The target is the molybdopterin synthase sulfur carrier subunit from a Planctomycetota bacterium.

Target sequence: MKVKIRYCGQLKQAAGCPVEEVEPDSGLSAQELIASVAASHGEPLSGYLLDASGGLRATVLAFVNEEQVDWETAKPLGDGDELVFMSAIAGG

Starting antibody Fv, with heavy (HC) and light (LC) chains each numbered sequentially: VH: EVQLVQSGAEVKKPGSSVKVSCKASGYTSSYFIIHWVRQAPGQSLEWIGYILMNLGITDYNQKFKNRATLTVDNPTNTAYMELSSLRSEDTAFYYCVNNLDDHSYWGQGTLVTVSS VL: DIQLTQSPSTLSASVGDRVTITCRASESVSIYGVDLLTWFQQKPGKAPKLLMYAASNLASGVPSRFSGSGSGTEFTLTISSLQPDDFATYYCQQAVDDDWSFGQGTKVEVK

Predicted structure:
């Protein structure tokens, strides 16, 4: 399946791009997907996006198809979904 | 605990440059963002720009883009703000700022006085 | 550039008063329904202190007498019962498009 990931604000700088497409396997959880994407980018993005436990930093917000989601309970992504990350507090 | 410690006050002549340091400690990662903000005495806050620590990637308020330079020294975890072609209206407290989770960490401020 | 205008610029109040400070943005600070509007408190000789983020979320350690409301372009900070520690200058701040800007400040002083 194809999923689009968009990075807002300073996360664009950490990712090196404002947007990317990924082709995860079907049935991959949203959390597993972003863990894979962060590992592929390495420390610039992973350090700005994830905390030490591998969860999203507390002030990083996630949106699926322009609707905010509770990241810990987010449903698996589907084909054509857009995942967006942004910080709720500037510079965080 | 997270701390931002800045260099001491400076007195400068018009036309010269100043370089303010901001040493970060207590962070568990080298991947965080330092913003620079100034405040002229009795005035509001004014954003200068930010630097992504470790990466050294910067962005600037357009007002300062031609005079401000933000850099980082990764081994010492220290950010620097250099302002050139100083004028009297550059007299201000200069702050480094990091927002992490639901906290805002500010350096103690560095007074830069520009006078002839 | 998004300009932030606060009102009033100065207000005189007594301990126990309800205080309301307004911040108006020249254009929306809302992204996907999240308002990127922050409030700071500053006392003389000190760096600003974070009070609220995302318009209505209290920062850690901030007393519950502080609250924030509004959306889009119009925001308020309210102190339900002013305490002696609350005499200070308050700034709103936005971070849309990675560019910070601040309101001009509202000084809350003893009546």

All structures and binding effects here were computed, and none is an experimental finding.

## Variant 1: HC N99R/D102G, LC Y32R

HC N99 lay against target I89 and A90, hydrogen-bonding to the latter's backbone, while HC D102 grazed T59. LC Y32 covered target F63, E66, V84 and M86. The predicted binding outlook was strongly negative against the starting design, the initial reference. No reliable pose emerged; arginines may have suited these largely nonpolar surfaces poorly.

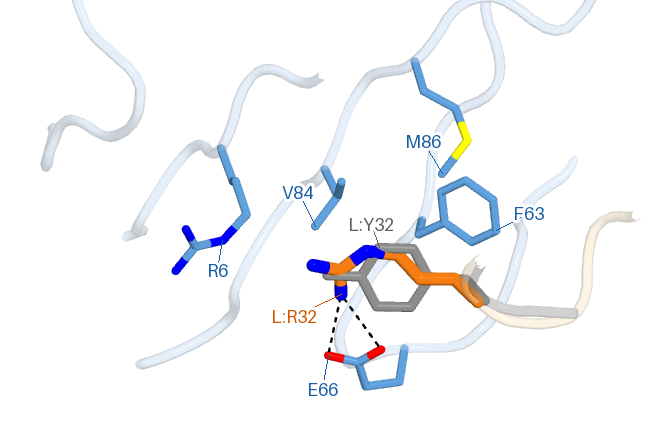
LC Y32R near target F63, E66, V84 and M86, with the old side chain gray, the new orange and target residues blue. Dashes in these pictures mark polar contacts in a single prediction; the discussion ignores those that don't recur across predictions.

## Variant 2: HC N99R/D101E, LC Q93N

HC N99 touched target I89 and A90, HC D101 met A58, and LC Q93 brushed A90. With these changes, modelled binding dropped sharply. The complex again could not be placed confidently, casting suspicion on the shared HC N99R without isolating it.

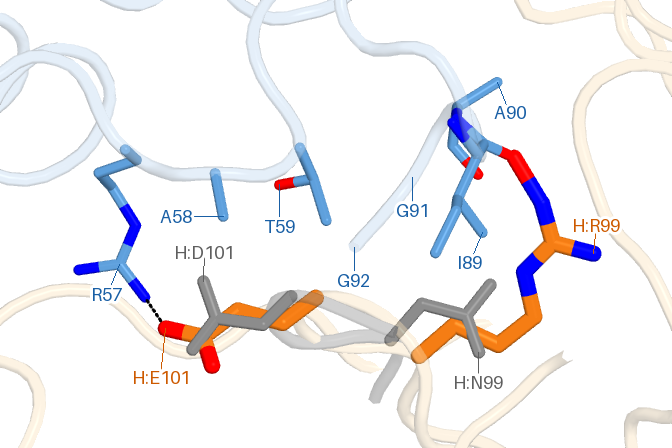
HC N99R/D101E near target A58, I89 and A90.

## Variant 3: HC N99V

Here only the CDR-H3 asparagine beside target I89 and A90 changed. I'd call this a predicted winner, and it became the reference. Valine lost the hydrogen bond but kept touching I89, suggesting that a compact hydrophobic neighbor was worth more than that polar link.

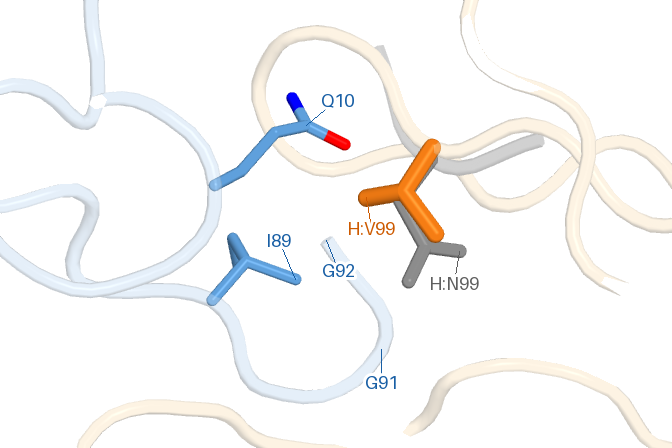
HC N99V near target I89, with the old binder overlaid on the new pose.

## Variant 4: LC Y32I

This CDR-L1 tyrosine spanned target F63, E66, V84 and M86. Under the change, predicted binding was worse. Isoleucine reached the same residues, so the contacts alone did not explain the loss; a broad ring perhaps covered them better.

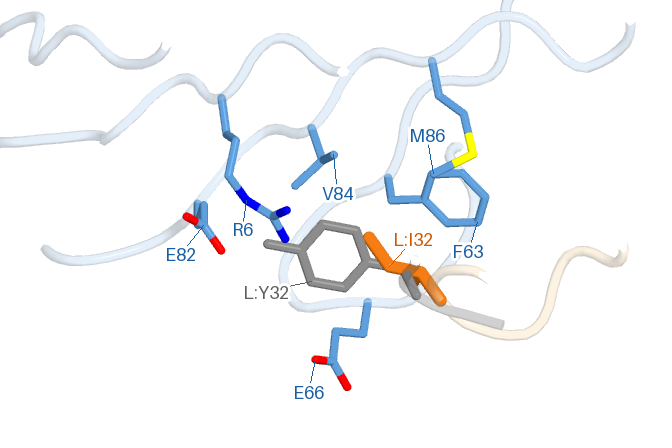
LC Y32I near target F63, E66, V84 and M86.

## Variant 5: LC Y32H

Histidine replaced the same tyrosine on the patch around target F63. This variant was predicted to bind less favorably than the reference. It kept F63 and E66, hydrogen-bonding to the E66 backbone, but missed V84 and M86. HC D101 also lost its backbone hydrogen bond to target T59. The smaller, more polar ring probably covered too little hydrophobic surface.

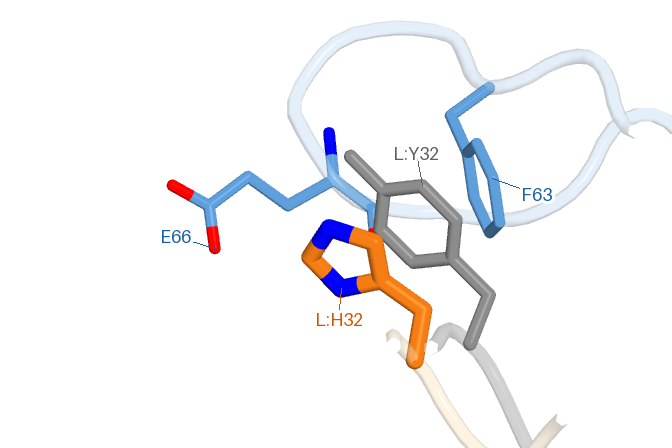
LC Y32H near target F63 and E66, with the old binder overlaid on the new pose.

## Variant 6: LC I31W

LC I31 rested on target M86. Relative to the reference, computed binding deteriorated severely. With no dependable pose to inspect, crowding by the large indole was only a plausible explanation.

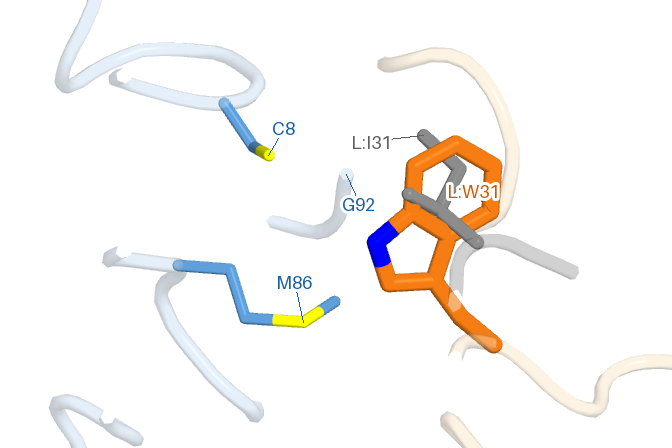
LC I31W near target M86.

## Variant 7: LC Y32R/Y53R/W100Y

LC Y32 covered the target's F63 patch, framework residue LC Y53 lay on T59 and I89, and LC W100 skimmed G91. The binding forecast was strongly negative. The antibody docked differently: LC R32 formed a salt bridge with target E43, LC R53 reached Q10 and G91, and LC Y100 met T59 and I89. These contacts apparently could not replace the original fit.

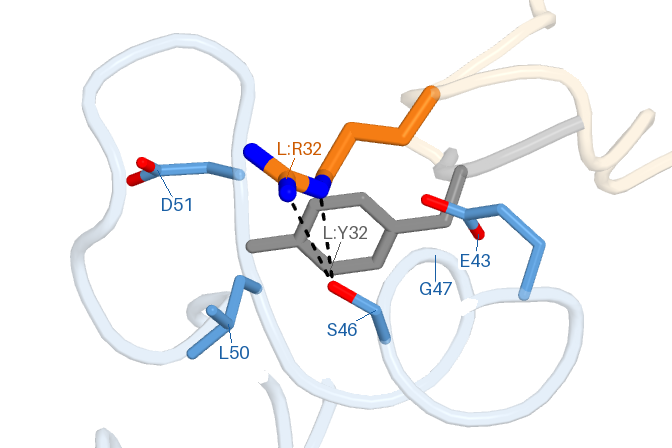
LC Y32R near target E43, S46, G47 and L50, with the old binder overlaid on the new pose.

## Variant 8: LC Y32L/T38K/D97F

LC Y32 sat on the target's F63 patch, LC T38 lightly touched I89 and A90, and LC D97 had no lasting contact. Binding fell steeply, according to the model. No trustworthy pose resulted; losing the ring and putting lysine near nonpolar residues could both have contributed.

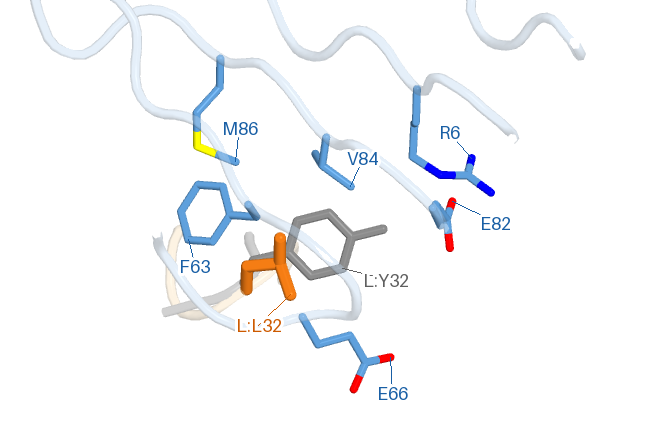
LC Y32L near target F63, E66, V84 and M86.

## Variant 9: HC F32Y/I33F, LC D99P

In CDR-H1, HC F32 grazed target Y48, while HC I33 contacted Q10 and Y48, its backbone hydrogen-bonding to Y48. LC D99 made no consistent contact. I'd count this set a predicted gain, and it became the reference. HC F33 kept those interactions and added target Q13, LC V34 picked up Q68, and the other changes added no direct contact. Wider coverage by phenylalanine was a plausible cause, though it was not tested alone.

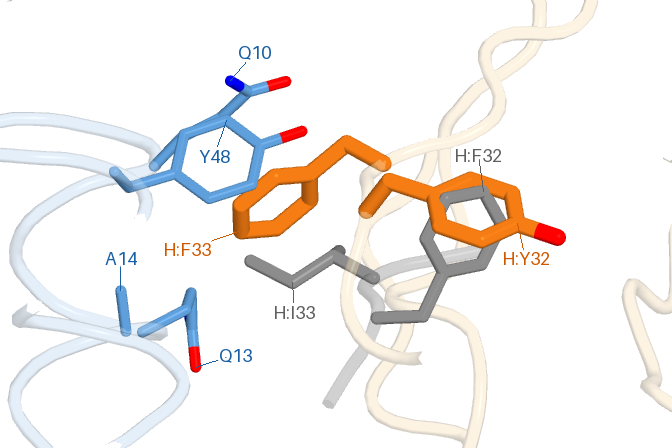
HC F32Y/I33F near target Q10, Q13, A14 and Y48.

## Variant 10: LC T38Y

LC T38 only just reached target A88 and I89. With tyrosine there, expected binding was much worse. The ring pressed against both and hydrogen-bonded to the A88 backbone, but HC D101 lost its bond to target T59 and LC V34 left Q68. The added bulk may have pushed neighboring loops out of position.

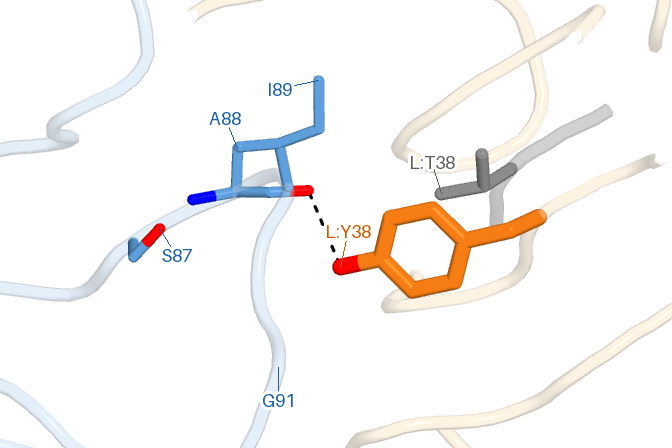
LC T38Y near target A88 and I89.

## Variant 11: LC D98W

This CDR-L3 aspartate had no stable target contact in the reference. The variant was predicted to bind more favorably and became the new reference. Tryptophan hydrogen-bonded to the backbone of target G92, the last residue. Its indole can donate a hydrogen bond, unlike charged aspartate, and removing a negative charge near the target's C-terminus may also have helped.

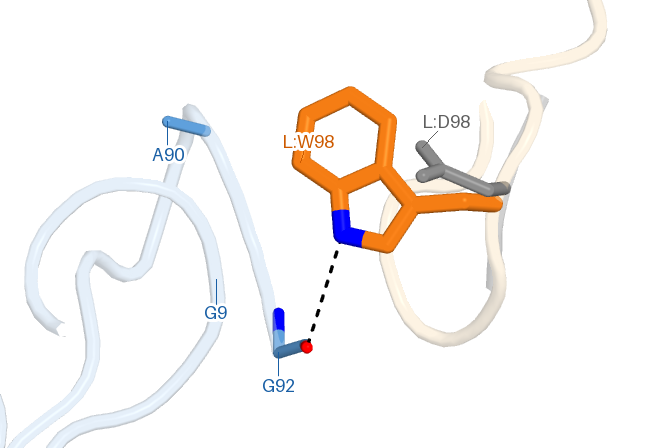
LC D98W near target G9, A90 and G92.

## Variant 12: LC Y53R

LC Y53 lay across target T59, A88 and I89. Against the reference, predicted binding deteriorated greatly. Arginine merely brushed target A58 and A88, and other contacts disappeared, including the bond from HC D101 to T59. A flexible, charged side chain seemed a poor substitute for this flat supporting surface.

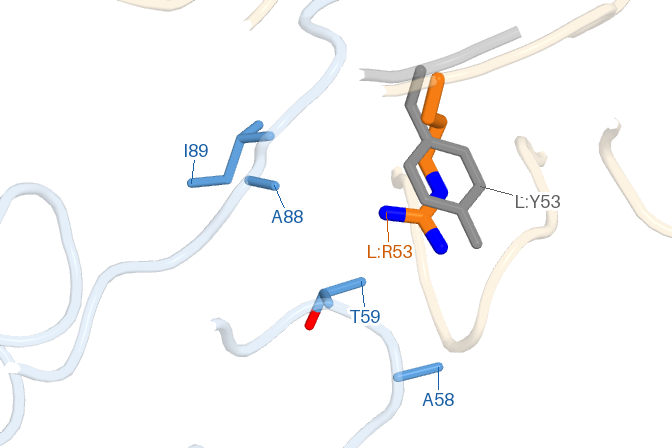
LC Y53R near target A58, T59, A88 and I89.

## Variant 13: LC Y32P

LC Y32 still covered target F63, E66, V84 and M86. The computed outlook for proline was very unfavorable. The pose shifted, leaving LC P32 against target E43 and G47. Proline removed the aromatic surface and may also have distorted the loop.

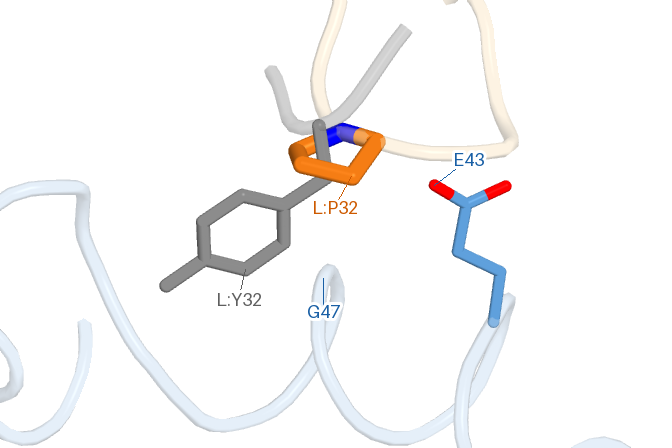
LC Y32P near target E43 and G47, with the old binder overlaid on the new pose.

## Variant 14: HC Y31V

HC Y31 leaned on target E43 and P44. With valine, modelled binding dropped. Both contacts survived and HC S30 gained a hydrogen bond to E43, but HC L55 left P44 and LC W98 lost its bond to G92. Aromatic rings stack well on proline, which may explain the preference for tyrosine.

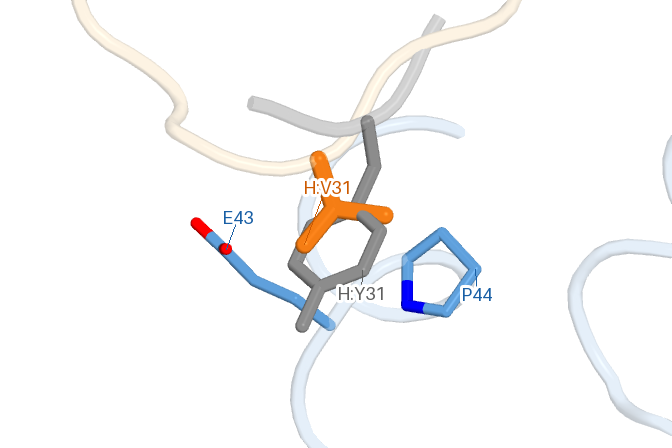
HC Y31V near target E43 and P44.

## Variant 15: HC Y31R/Y50L/L55I

HC Y31 touched target E43 and P44, HC Y50 met Q10 and Q13, and HC L55 rested on P44. I'd call the combination a predicted loser. HC R31 kept its partners and hydrogen-bonded to the E43 backbone, but HC L50 retained only Q13 and HC I55 lost regular contact. LC W98 and W100 also lost their bonds to the target's tail. Thinner packing probably outweighed the new bond, though no single change could be blamed.

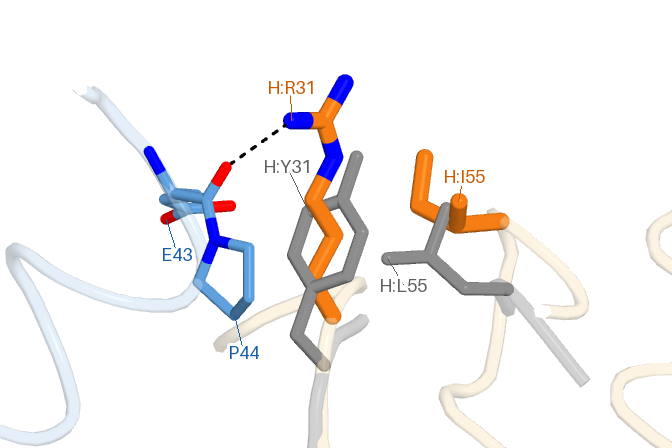
HC Y31R/L55I near target E43 and P44.

## Variant 16: HC N98E

HC N98 made only glancing contact with target Y48. Under this change, predicted binding was essentially unaffected, and the reference stayed. Glutamate hydrogen-bonded to Y48 amid small packing shifts, but the cost of stripping water from its charge may have cancelled the gain.

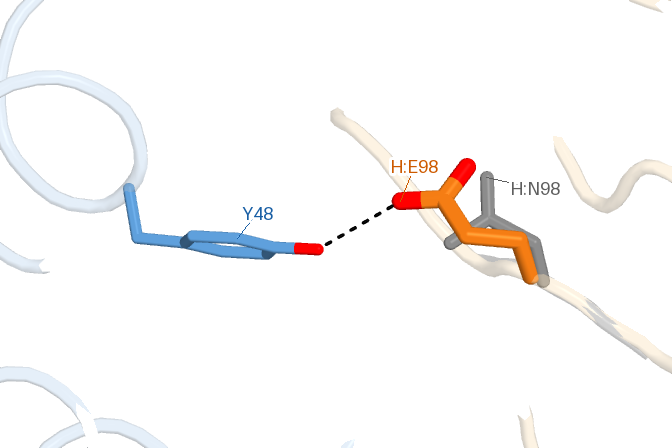
HC N98E near target Y48.

## Variant 17: LC A95T

LC A95 shared a backbone-to-backbone hydrogen bond with target G92. In the modelled complex, the variant was expected to bind about as favorably as the reference, and it was not kept. Threonine preserved that bond and added packing and a hydrogen bond at target I89. However, LC L50 left I89, LC Y32 left M86 and LC W98 lost its G92 bond, suggesting an even trade.

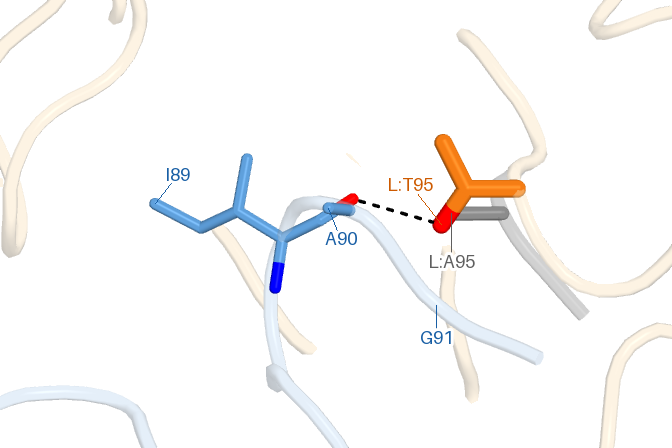
LC A95T near target I89, A90 and G91.

## Variant 18: HC F33P

HC F33 contacted target Q10, Q13 and Y48, with a backbone hydrogen bond to Y48. Relative to the reference, computed binding deteriorated badly. Proline still touched Q10 and Y48 but lost Q13 and the bond. Its missing backbone NH and smaller surface were the likely reasons.

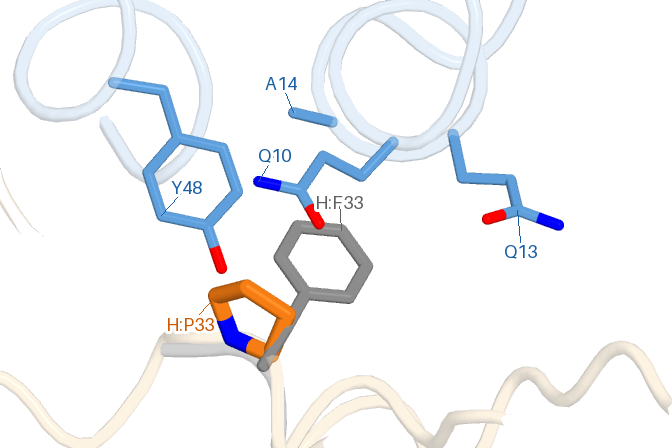
HC F33P near target Q10, Q13, A14 and Y48.

## What the predictions favor

The best design was variant 11, carrying HC F32Y/I33F/N99V and LC D98W/D99P. It had a confidently modelled interface and was predicted to bind far better than the start.

Final sequence: VH: EVQLVQSGAEVKKPGSSVKVSCKASGYTSSYYFIHWVRQAPGQSLEWIGYILMNLGITDYNQKFKNRATLTVDNPTNTAYMELSSLRSEDTAFYYCVNVLDDHSYWGQGTLVTVSS VL: DIQLTQSPSTLSASVGDRVTITCRASESVSIYGVDLLTWFQQKPGKAPKLLMYAASNLASGVPSRFSGSGSGTEFTLTISSLQPDDFATYYCQQAVDWPWSFGQGTKVEVK

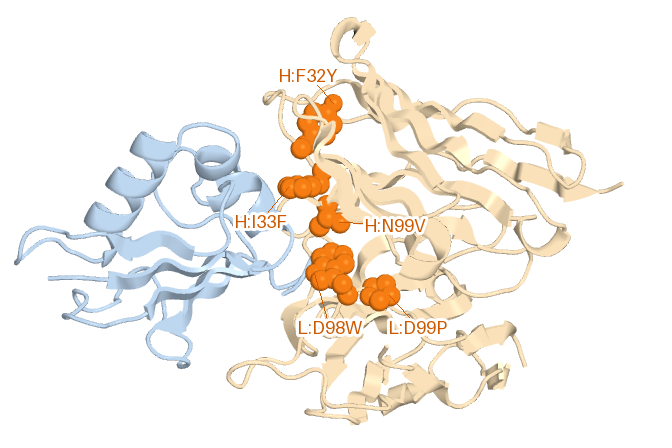
The whole final complex, with the target pale blue, the binder pale orange and side chains differing from the start as orange spheres.

The predictions favored aromatic coverage of the target: LC Y32 over F63, V84 and M86, LC Y53 over T59, A88 and I89, and HC Y31 against E43 and P44. HC 33 did best as phenylalanine, within a combined change, covering target Q10, Q13 and Y48 while keeping its backbone hydrogen bond.

Along the target's tail, the models preferred compact, hydrophobic valine at HC 99 beside I89 and tryptophan at LC 98 beside G92. LC A95 and W100 added hydrogen bonds to the tail's backbone, while HC D101 formed a salt bridge with target R57 and a backbone bond to T59.

The predictions argued against large rings at LC 31 and LC 38, proline at LC 32 or HC 33, and arginine at LC 53. Arginine at HC 99 or LC 32 was also suspect, though tried only in combinations. Extra hydrogen bonds were no guarantee of better predicted binding, especially when they came at the expense of existing packing.